Target: a lipocalin-like domain-containing protein from unclassified Bacteroidota: MKYKTLSLAMMAVLLTLVMGCKKDSDNTAPVLGNFNYDGSSYSLSQGFIIGYGQSDTTSFGIDLVLMSSGLTIIESGGTATTVTGNGEVFGLSLFSTTQTVLEPGNYTFGLSQEAGTCTDGFLFIQYDPKNDEVVKQDAITGGTLVVIKVDDQYDLTMNMTTYLGKTTTASFKGTLSYLVAETKSLSLIQ

Starting design, a minibinder: MKKLKLDPEKISKKNGFLFFFLLMRLYAIKNGVPFSAVDFLKSLEGVKKEKRKEAYKKFFESLQ

All structures and binding effects described here were computed, not measured.

## Candidate 1: L26R

The mutation was L26R, and predicted binding worsened. In the binder's second helix, Leu26 had rested against the target's Tyr52 and Glu182. Arginine kept only Tyr52, forming no salt bridge with the glutamate, and the binder moved on the target. A long, charged side chain apparently suited this spot less than a compact hydrophobic one. The starting design remained the baseline.

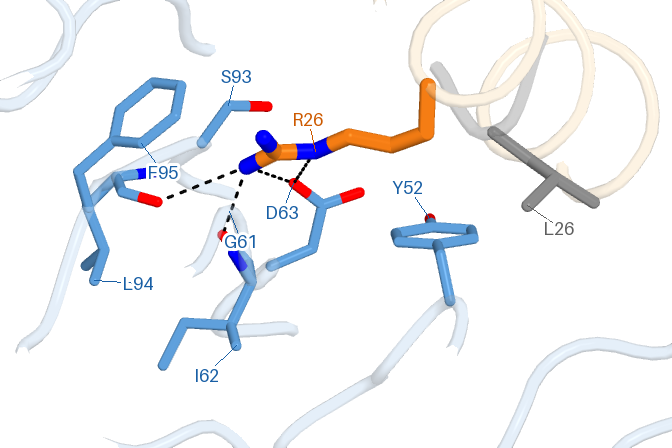
L26R near the target's Tyr52, Asp63 and Phe95, with the old side chain gray, the new one orange and target residues blue. Only one of the repeated predictions is pictured each time, with dashes for its possible hydrogen bonds; the discussion ignores those that don't recur across predictions.

## Candidate 2: D7G

The D7G variant was expected to bind less tightly than the baseline and was dropped. Neither residue at this binder loop position made a lasting contact, but the binder's nearby Leu4 and Leu6 lost the target's Thr183. Glycine's flexibility may have loosened this stretch.

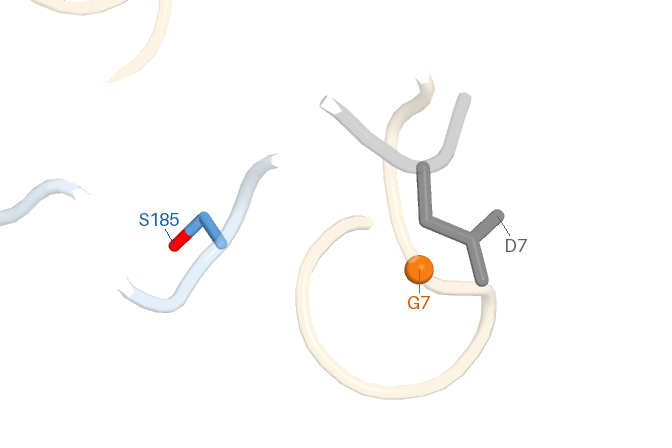
D7G near the target's Ser185, with the old binder laid onto the new pose.

## Candidate 3: L26I, I29T, Y56M

The L26I, I29T, Y56M variant was predicted to bind about as well as the baseline. Binder Ile26 kept the target's Tyr52 and exchanged Glu182 for Thr183. One turn along, Thr29 also kept Tyr52 but traded the target's Gln54 and Gly61 for Phe95. In the fourth helix, Met56 still touched the target's Asp132, without tyrosine's hydrogen bond. The binder repositioned, gains and losses may have cancelled, and the baseline stayed.

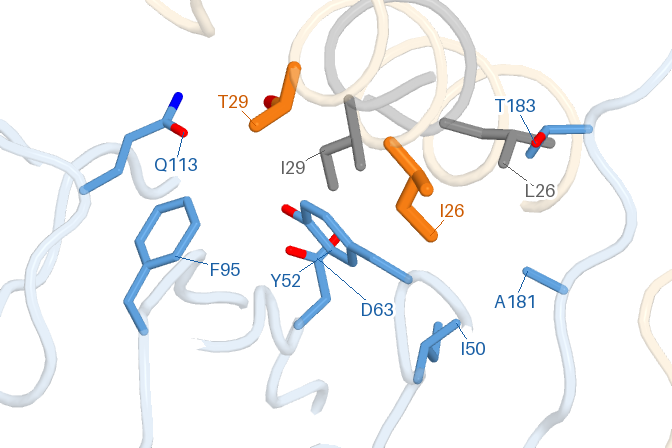
L26I and I29T near the target's Tyr52, Phe95 and Thr183.

## Candidate 4: D7L, F19L

With D7L and F19L, the modelled binder held the target less avidly. Binder Leu7 gained contacts with the target's Ser185 and Ser187, including a backbone hydrogen bond to the former. In the second helix, Phe19 had covered the target strand from Ala80 to Val83, whereas leucine reached only Thr82 and Val83. That shorter reach may have cost more than the loop gained. Neither mutation was kept.

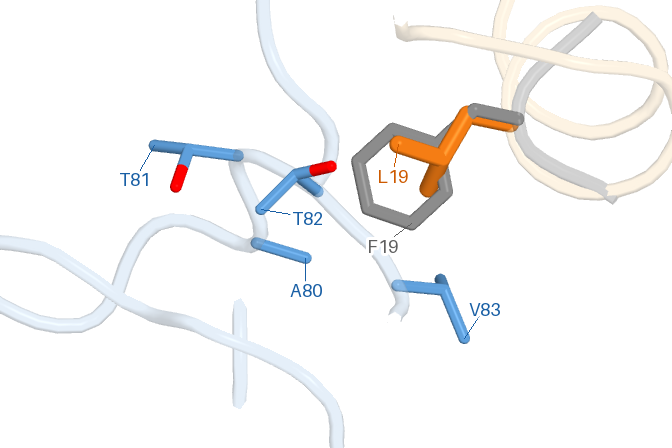
F19L beside the target's Ala80, Thr81, Thr82 and Val83.

## Candidate 5: F19S, I29Q

Next to the baseline, the F19S, I29Q variant bound worse in the prediction and was set aside. The small, polar Ser19 left the target's Ala80–Val83 strand altogether. Binder Gln29 retained the target's Tyr52 but lost Gln54 and Gly61, and the binder's Arg25 and Lys30 each lost a hydrogen bond to the target backbone. Either loss of hydrophobic surface could have been responsible.

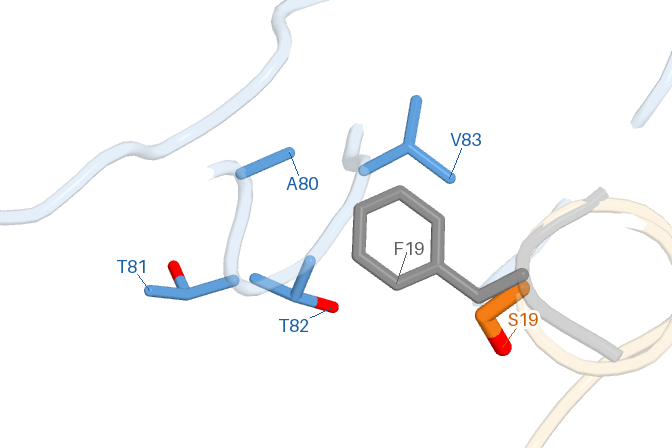
F19S beside the target strand from Ala80 to Val83.

## Candidate 6: F19M

This time the mutation was F19M, and predicted binding improved. Binder Met19 touched only the target's Thr81 and Thr82, so broader coverage was not the explanation. Elsewhere, the binder's Asp7 gained a backbone hydrogen bond to the target's Leu188. Flexible methionine may have let the binder settle differently while keeping a nonpolar contact with the strand. This candidate became the baseline.

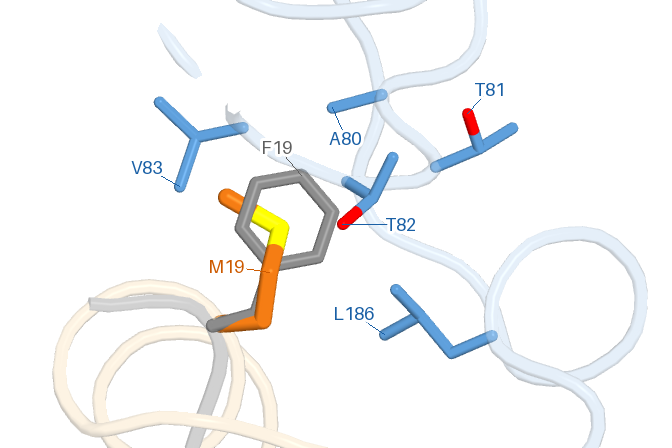
F19M with the target's Ala80–Val83 strand and Leu186.

## Candidate 7: K5F, D7E, L41W

The K5F, D7E, L41W variant was expected to bind far less tightly than the baseline. Binder Phe5 lay against the target's Ile189 and made a backbone hydrogen bond to Ser187, but Glu7 lost aspartate's bond to the target's Leu188. In the third helix, Leu41 had fitted against the target's Gln137, Asp138 and Ala139. Tryptophan kept only Gln137 and reached Tyr163 and Leu164, while the binder's Glu45 lost its hydrogen bond to that tyrosine. The ring may have been too large, though its effect was not isolated. All three mutations were dropped.

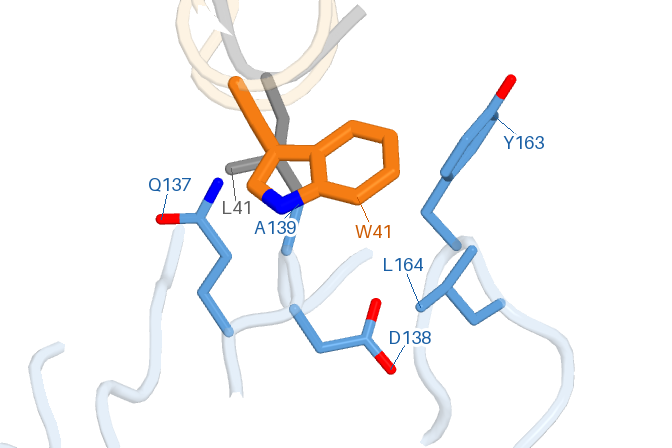
L41W among the target's Gln137, Ala139, Tyr163 and Leu164.

## Candidate 8: K2I, P8F

The K2I, P8F variant bound far worse by computation and was discarded. Ile2, in the binder's N-terminal strand, only grazed the target's Leu188. Position 8, in the first helix, made no lasting contact before or after. The binder's Asp7 and Ile11 both lost the target's Leu188, perhaps because removing the rigid proline changed the chain's course.

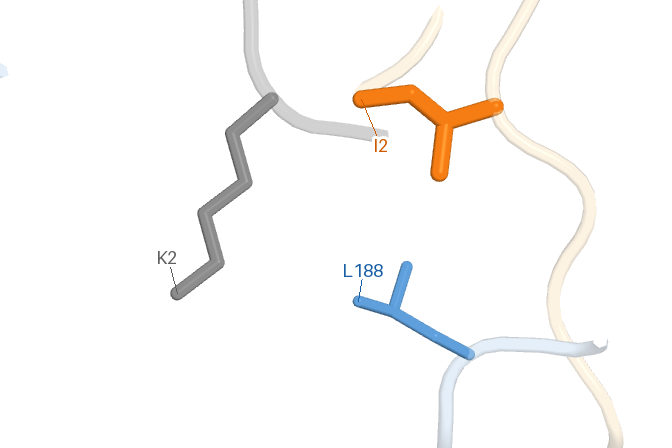
K2I near the target's Leu188, with the old binder laid onto the new pose.

## Candidate 9: K2I, M19F, F21Y

With K2I, M19F and F21Y, the binder was predicted to hold the target more avidly. It adopted a new position in which Ile2, unlike the earlier lysine, contacted the target's Glu75 and Leu179 and paired backbones with Val180. The binder's Lys3 bonded to the backbone of the target's Gly78.

In the second helix, the restored Phe19 added the target's Val83 to Thr81 and Thr82. Tyr21 kept phenylalanine's contact with the target's Phe122, and its hydroxyl allowed a hydrogen bond to Ser93. Strand pairing and that bond were both plausible contributors. All three mutations entered the baseline.

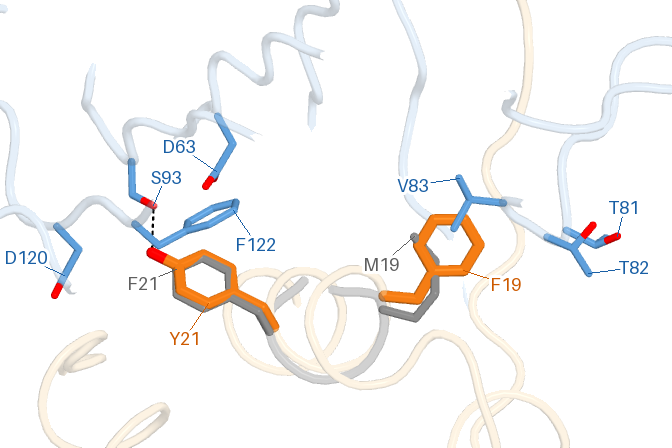
M19F and F21Y with the target's Thr81, Thr82, Val83, Ser93 and Phe122.

## Candidate 10: P8F

Next to the baseline, the P8F variant had worse predicted binding and was not kept. Binder Pro8 now rested on the target's Leu188, whereas phenylalanine found no lasting partner. The binder shifted, its Met1 losing the target's Tyr178 and Val180 and its Ile2 losing Glu75. Proline may have helped direct the N-terminal strand toward its site.

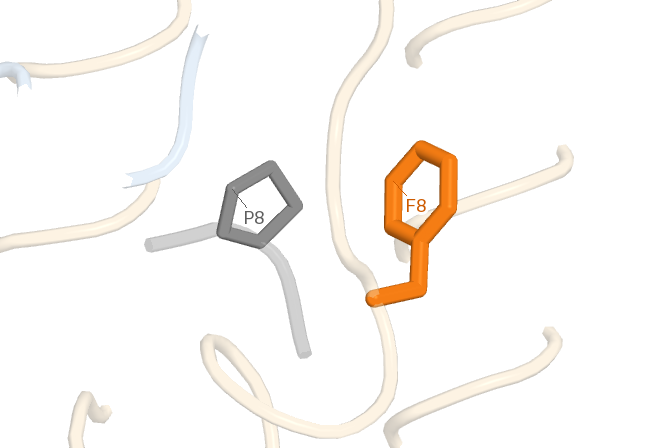
P8F with the old binder laid onto the new pose and no target residue close enough to draw.

## Candidate 11: P8V, F60M

Here the mutations were P8V and F60M, and computed binding worsened greatly. Binder Val8 exchanged the target's Leu188 for Ala181 and a backbone bond to Glu182. In the fourth helix, Met60 kept the target's Leu188 but traded Leu186 for Ile189. The binder's Ile2 lost the target's Glu75 and Leu179, which its Leu4 picked up, suggesting that the strand had slid. Proline loss again coincided with a disturbed N-terminus, although F60M may have contributed. The baseline stayed.

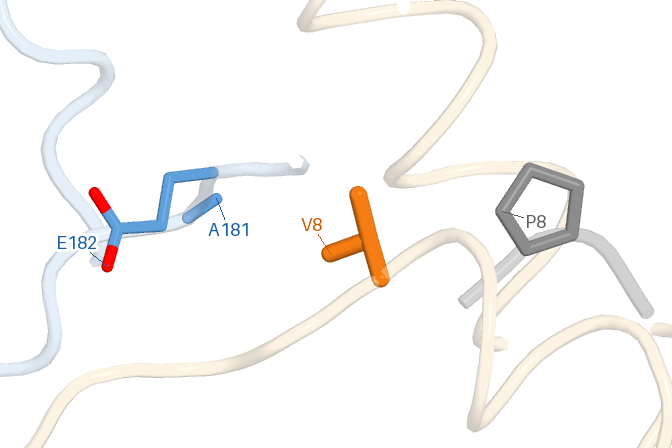
P8V near the target's Ala181 and Glu182, with the old binder laid onto the new pose.

## Candidate 12: F17A, R52K

The F17A, R52K variant was expected to bind more tightly than the baseline. In the second helix, Phe17 had touched the target's Phe124, Tyr127, Asp132 and Val134. Alanine still met Phe124, and its backbone bonded to Tyr127 as well as Asp132. In the fourth helix, Lys52 preserved arginine's salt bridge and hydrogen bond with the target's Asp132 and nestled against it.

The binder's Leu4 also gained the target's Ile50 and Leu179. Removing the ring may have eased the helix's fit against the target loop, but neither mutation was tested alone. Both were carried forward.

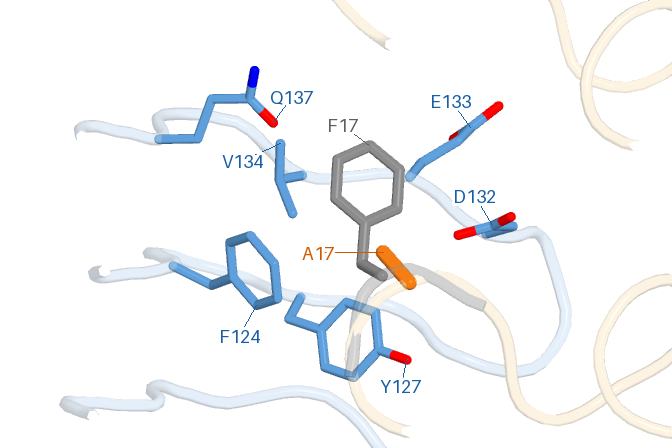
F17A near the target's Phe124, Tyr127, Asp132 and Val134.

## Candidate 13: F20A

The F20A variant bound about as well as the baseline in the prediction. Neither side chain at this second-helix position made a lasting target contact, which probably explained why the ring was dispensable for modelled binding. The baseline kept Phe20.

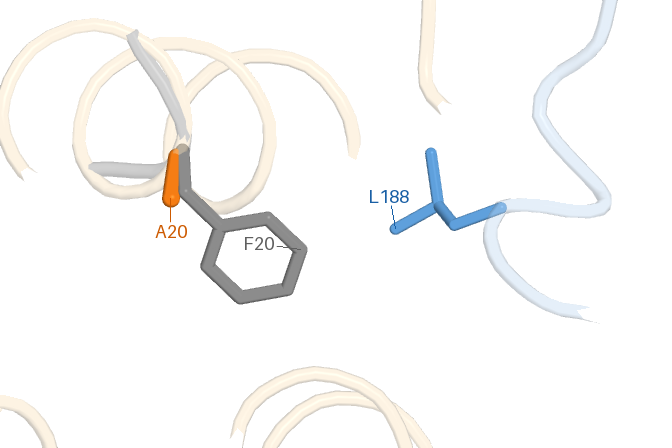
F20A near the target's Leu188.

## Candidate 14: L26D, L41F

With L26D and L41F, the binder was modelled as holding the target less avidly. Binder Asp26 kept the target's Tyr52 and Thr183 but lost Glu182, possibly through charge repulsion. Phe41 gained the target's Phe122 but lost Asp138 and leucine's backbone hydrogen bond to Gln137. The binder moved, and its Ile2 left the target's Glu75 and Leu179. Either mutation could have been responsible, and neither was retained.

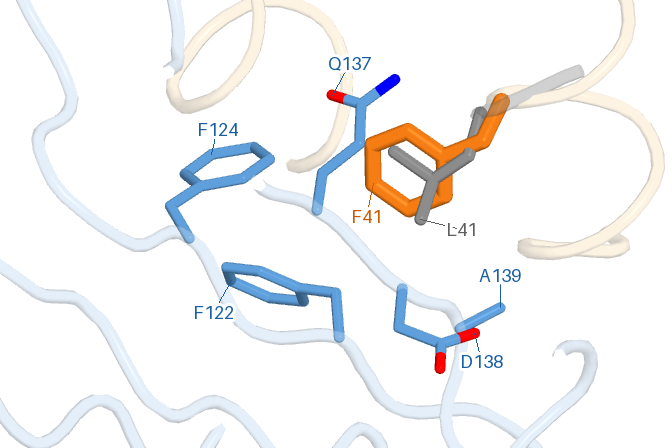
L41F among the target's Phe122, Phe124, Gln137, Asp138 and Ala139.

## Candidate 15: L6Y, G16H, K52F

Next to the baseline, the L6Y, G16H, K52F variant was predicted to bind far worse. Just past the binder's strand, Tyr6 lost leucine's backbone bonds to the target's Glu182 and Thr183. Loop residue His16 gained a hydrogen bond to the target's Thr82, but the binder's adjacent Asn15 lost its bonds to Thr81 and Val83. Uncharged Phe52 still touched the target's Asp132, without the salt bridge or hydrogen bond. Losses at three sites probably added up, and the candidate was dropped.

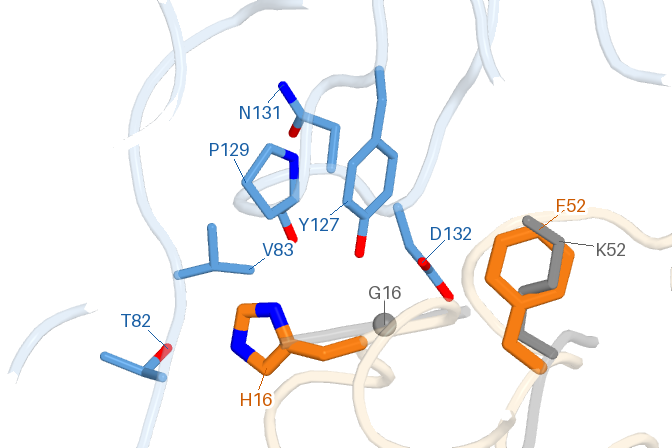
G16H and K52F near the target's Thr82, Pro129 and Asp132.

## Candidate 16: L4F, F19L, L41Y

The mutations were L4F, F19L and L41Y, and predicted binding declined. Binder Leu4 had nestled among the target's Ile50, Ala80 and Leu179 while pairing backbones with Val180 and Glu182. Phenylalanine, perhaps too bulky, touched only Thr183, and the binder shifted. Leu19 lost the target's Thr81. Tyr41, like tryptophan earlier, reached the target's Tyr163 and Leu164, giving up Phe124, Ala139 and the backbone bond to Gln137. None was kept.

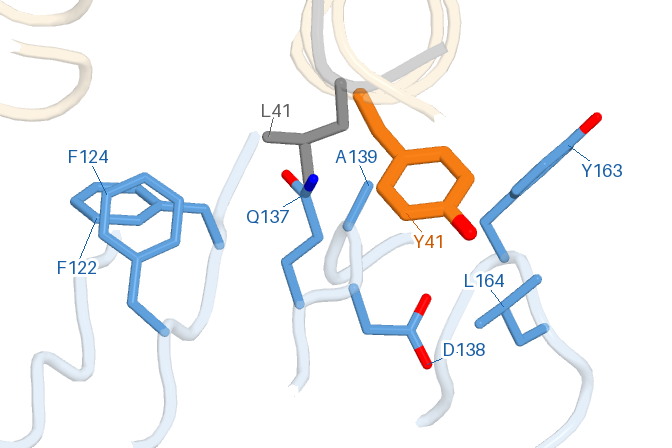
L41Y near the target's Phe124, Gln137, Tyr163 and Leu164.

## Candidate 17: L6Y, Y27H, L41M

The L6Y, Y27H, L41M variant was expected to bind less tightly than the baseline, which stayed in place. Binder Met41 preserved all of leucine's contacts and added the target's Phe122, so the cause probably lay elsewhere. Tyr6 again lost the backbone bonds to the target's Glu182 and Thr183, and the binder's Leu4 left Ile50, Ala80 and Leu179. In the second helix, His27 lost tyrosine's contact with the target's Leu186.

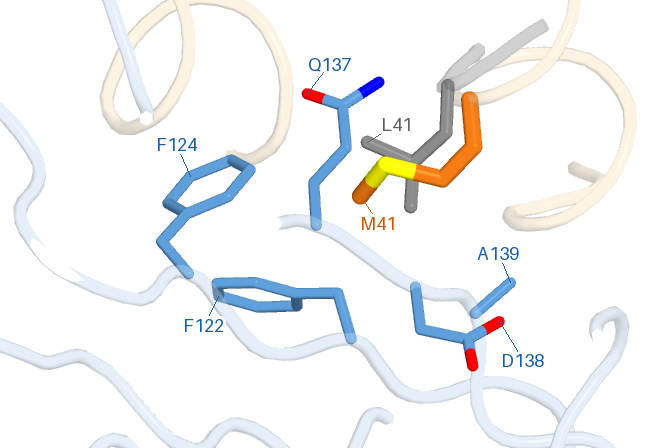
L41M among the target's Phe122, Phe124, Gln137, Asp138 and Ala139.

## Candidate 18: L18I, R25H, K52R

The L18I, R25H, K52R variant bound worse by computation and was not adopted. In the second helix, Ile18 traded the target's Phe122 for Phe124 and lost a backbone bond to Tyr127. His25 hydrogen-bonded to the target's Asp63, but lacked arginine's salt bridge there and its bond to the Ile62 backbone. Binder Arg52 made the same contacts as lysine. The shorter, largely neutral histidine was a plausible cause, though not an isolated one.

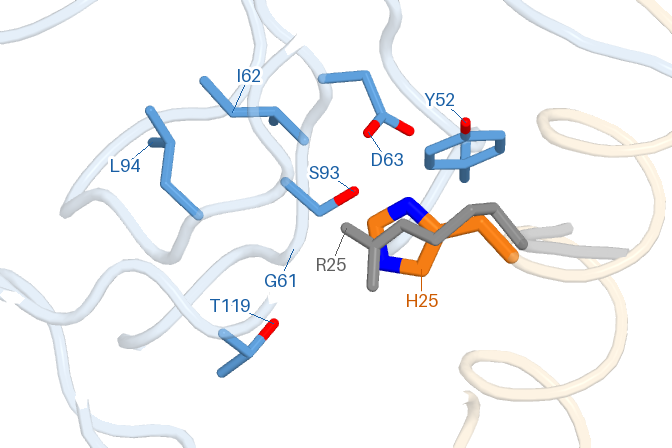
R25H near the target's Tyr52, Ile62, Asp63 and Ser93.

## The final design

Candidate 12 was the best overall, carrying K2I, F17A, F21Y and R52K relative to the start. It was predicted to bind far better than the starting design, with a confidently modelled interface.

Final sequence: MIKLKLDPEKISKKNGALFFYLLMRLYAIKNGVPFSAVDFLKSLEGVKKEKKKEAYKKFFESLQ

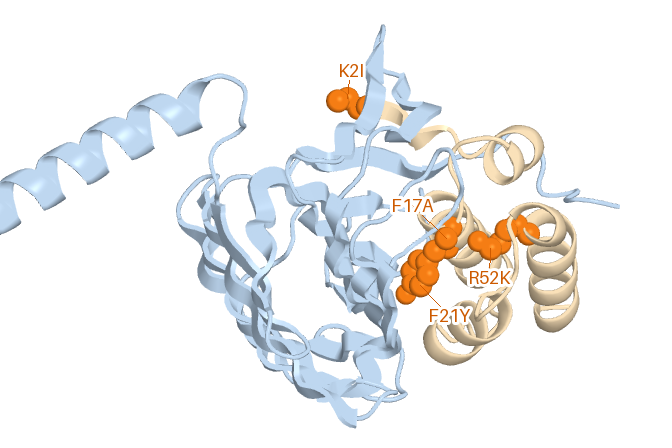
The final complex, with the target pale blue, the binder pale orange and side chains that differ from the start shown as orange spheres.

## What the predictions favored

The predictions favored an N-terminal binder strand paired with the target's Gly78–Ala80 and Val180–Glu182 backbones, with aliphatic Ile2 and Leu4 against the target's Leu179. Leu6 and Pro8 seemed to support this arrangement.

The binder's second helix carried much of the interface. The favored residues were a small Ala17, Leu18 against the target's Phe122 and Tyr127, phenylalanine or methionine at 19 over Thr81 and Thr82, and Tyr21 bonded to Ser93. Further along, Arg25 paired with the target's Asp63, while compact hydrophobic residues at 26 and 29 met Tyr52. In the later helices, Leu41 fitted the target's Gln137–Ala139, and a positive charge at binder position 52 complemented Asp132.

The clearest things to avoid, each tested alone, were glycine at binder position 7, phenylalanine at 8 and arginine at 26. Aromatic rings at 4, 6, 41 or 52, leucine or serine at 19, histidine at 25 and aspartate at 26 also accompanied weaker predicted binding, but only in combinations, so their individual costs remained uncertain.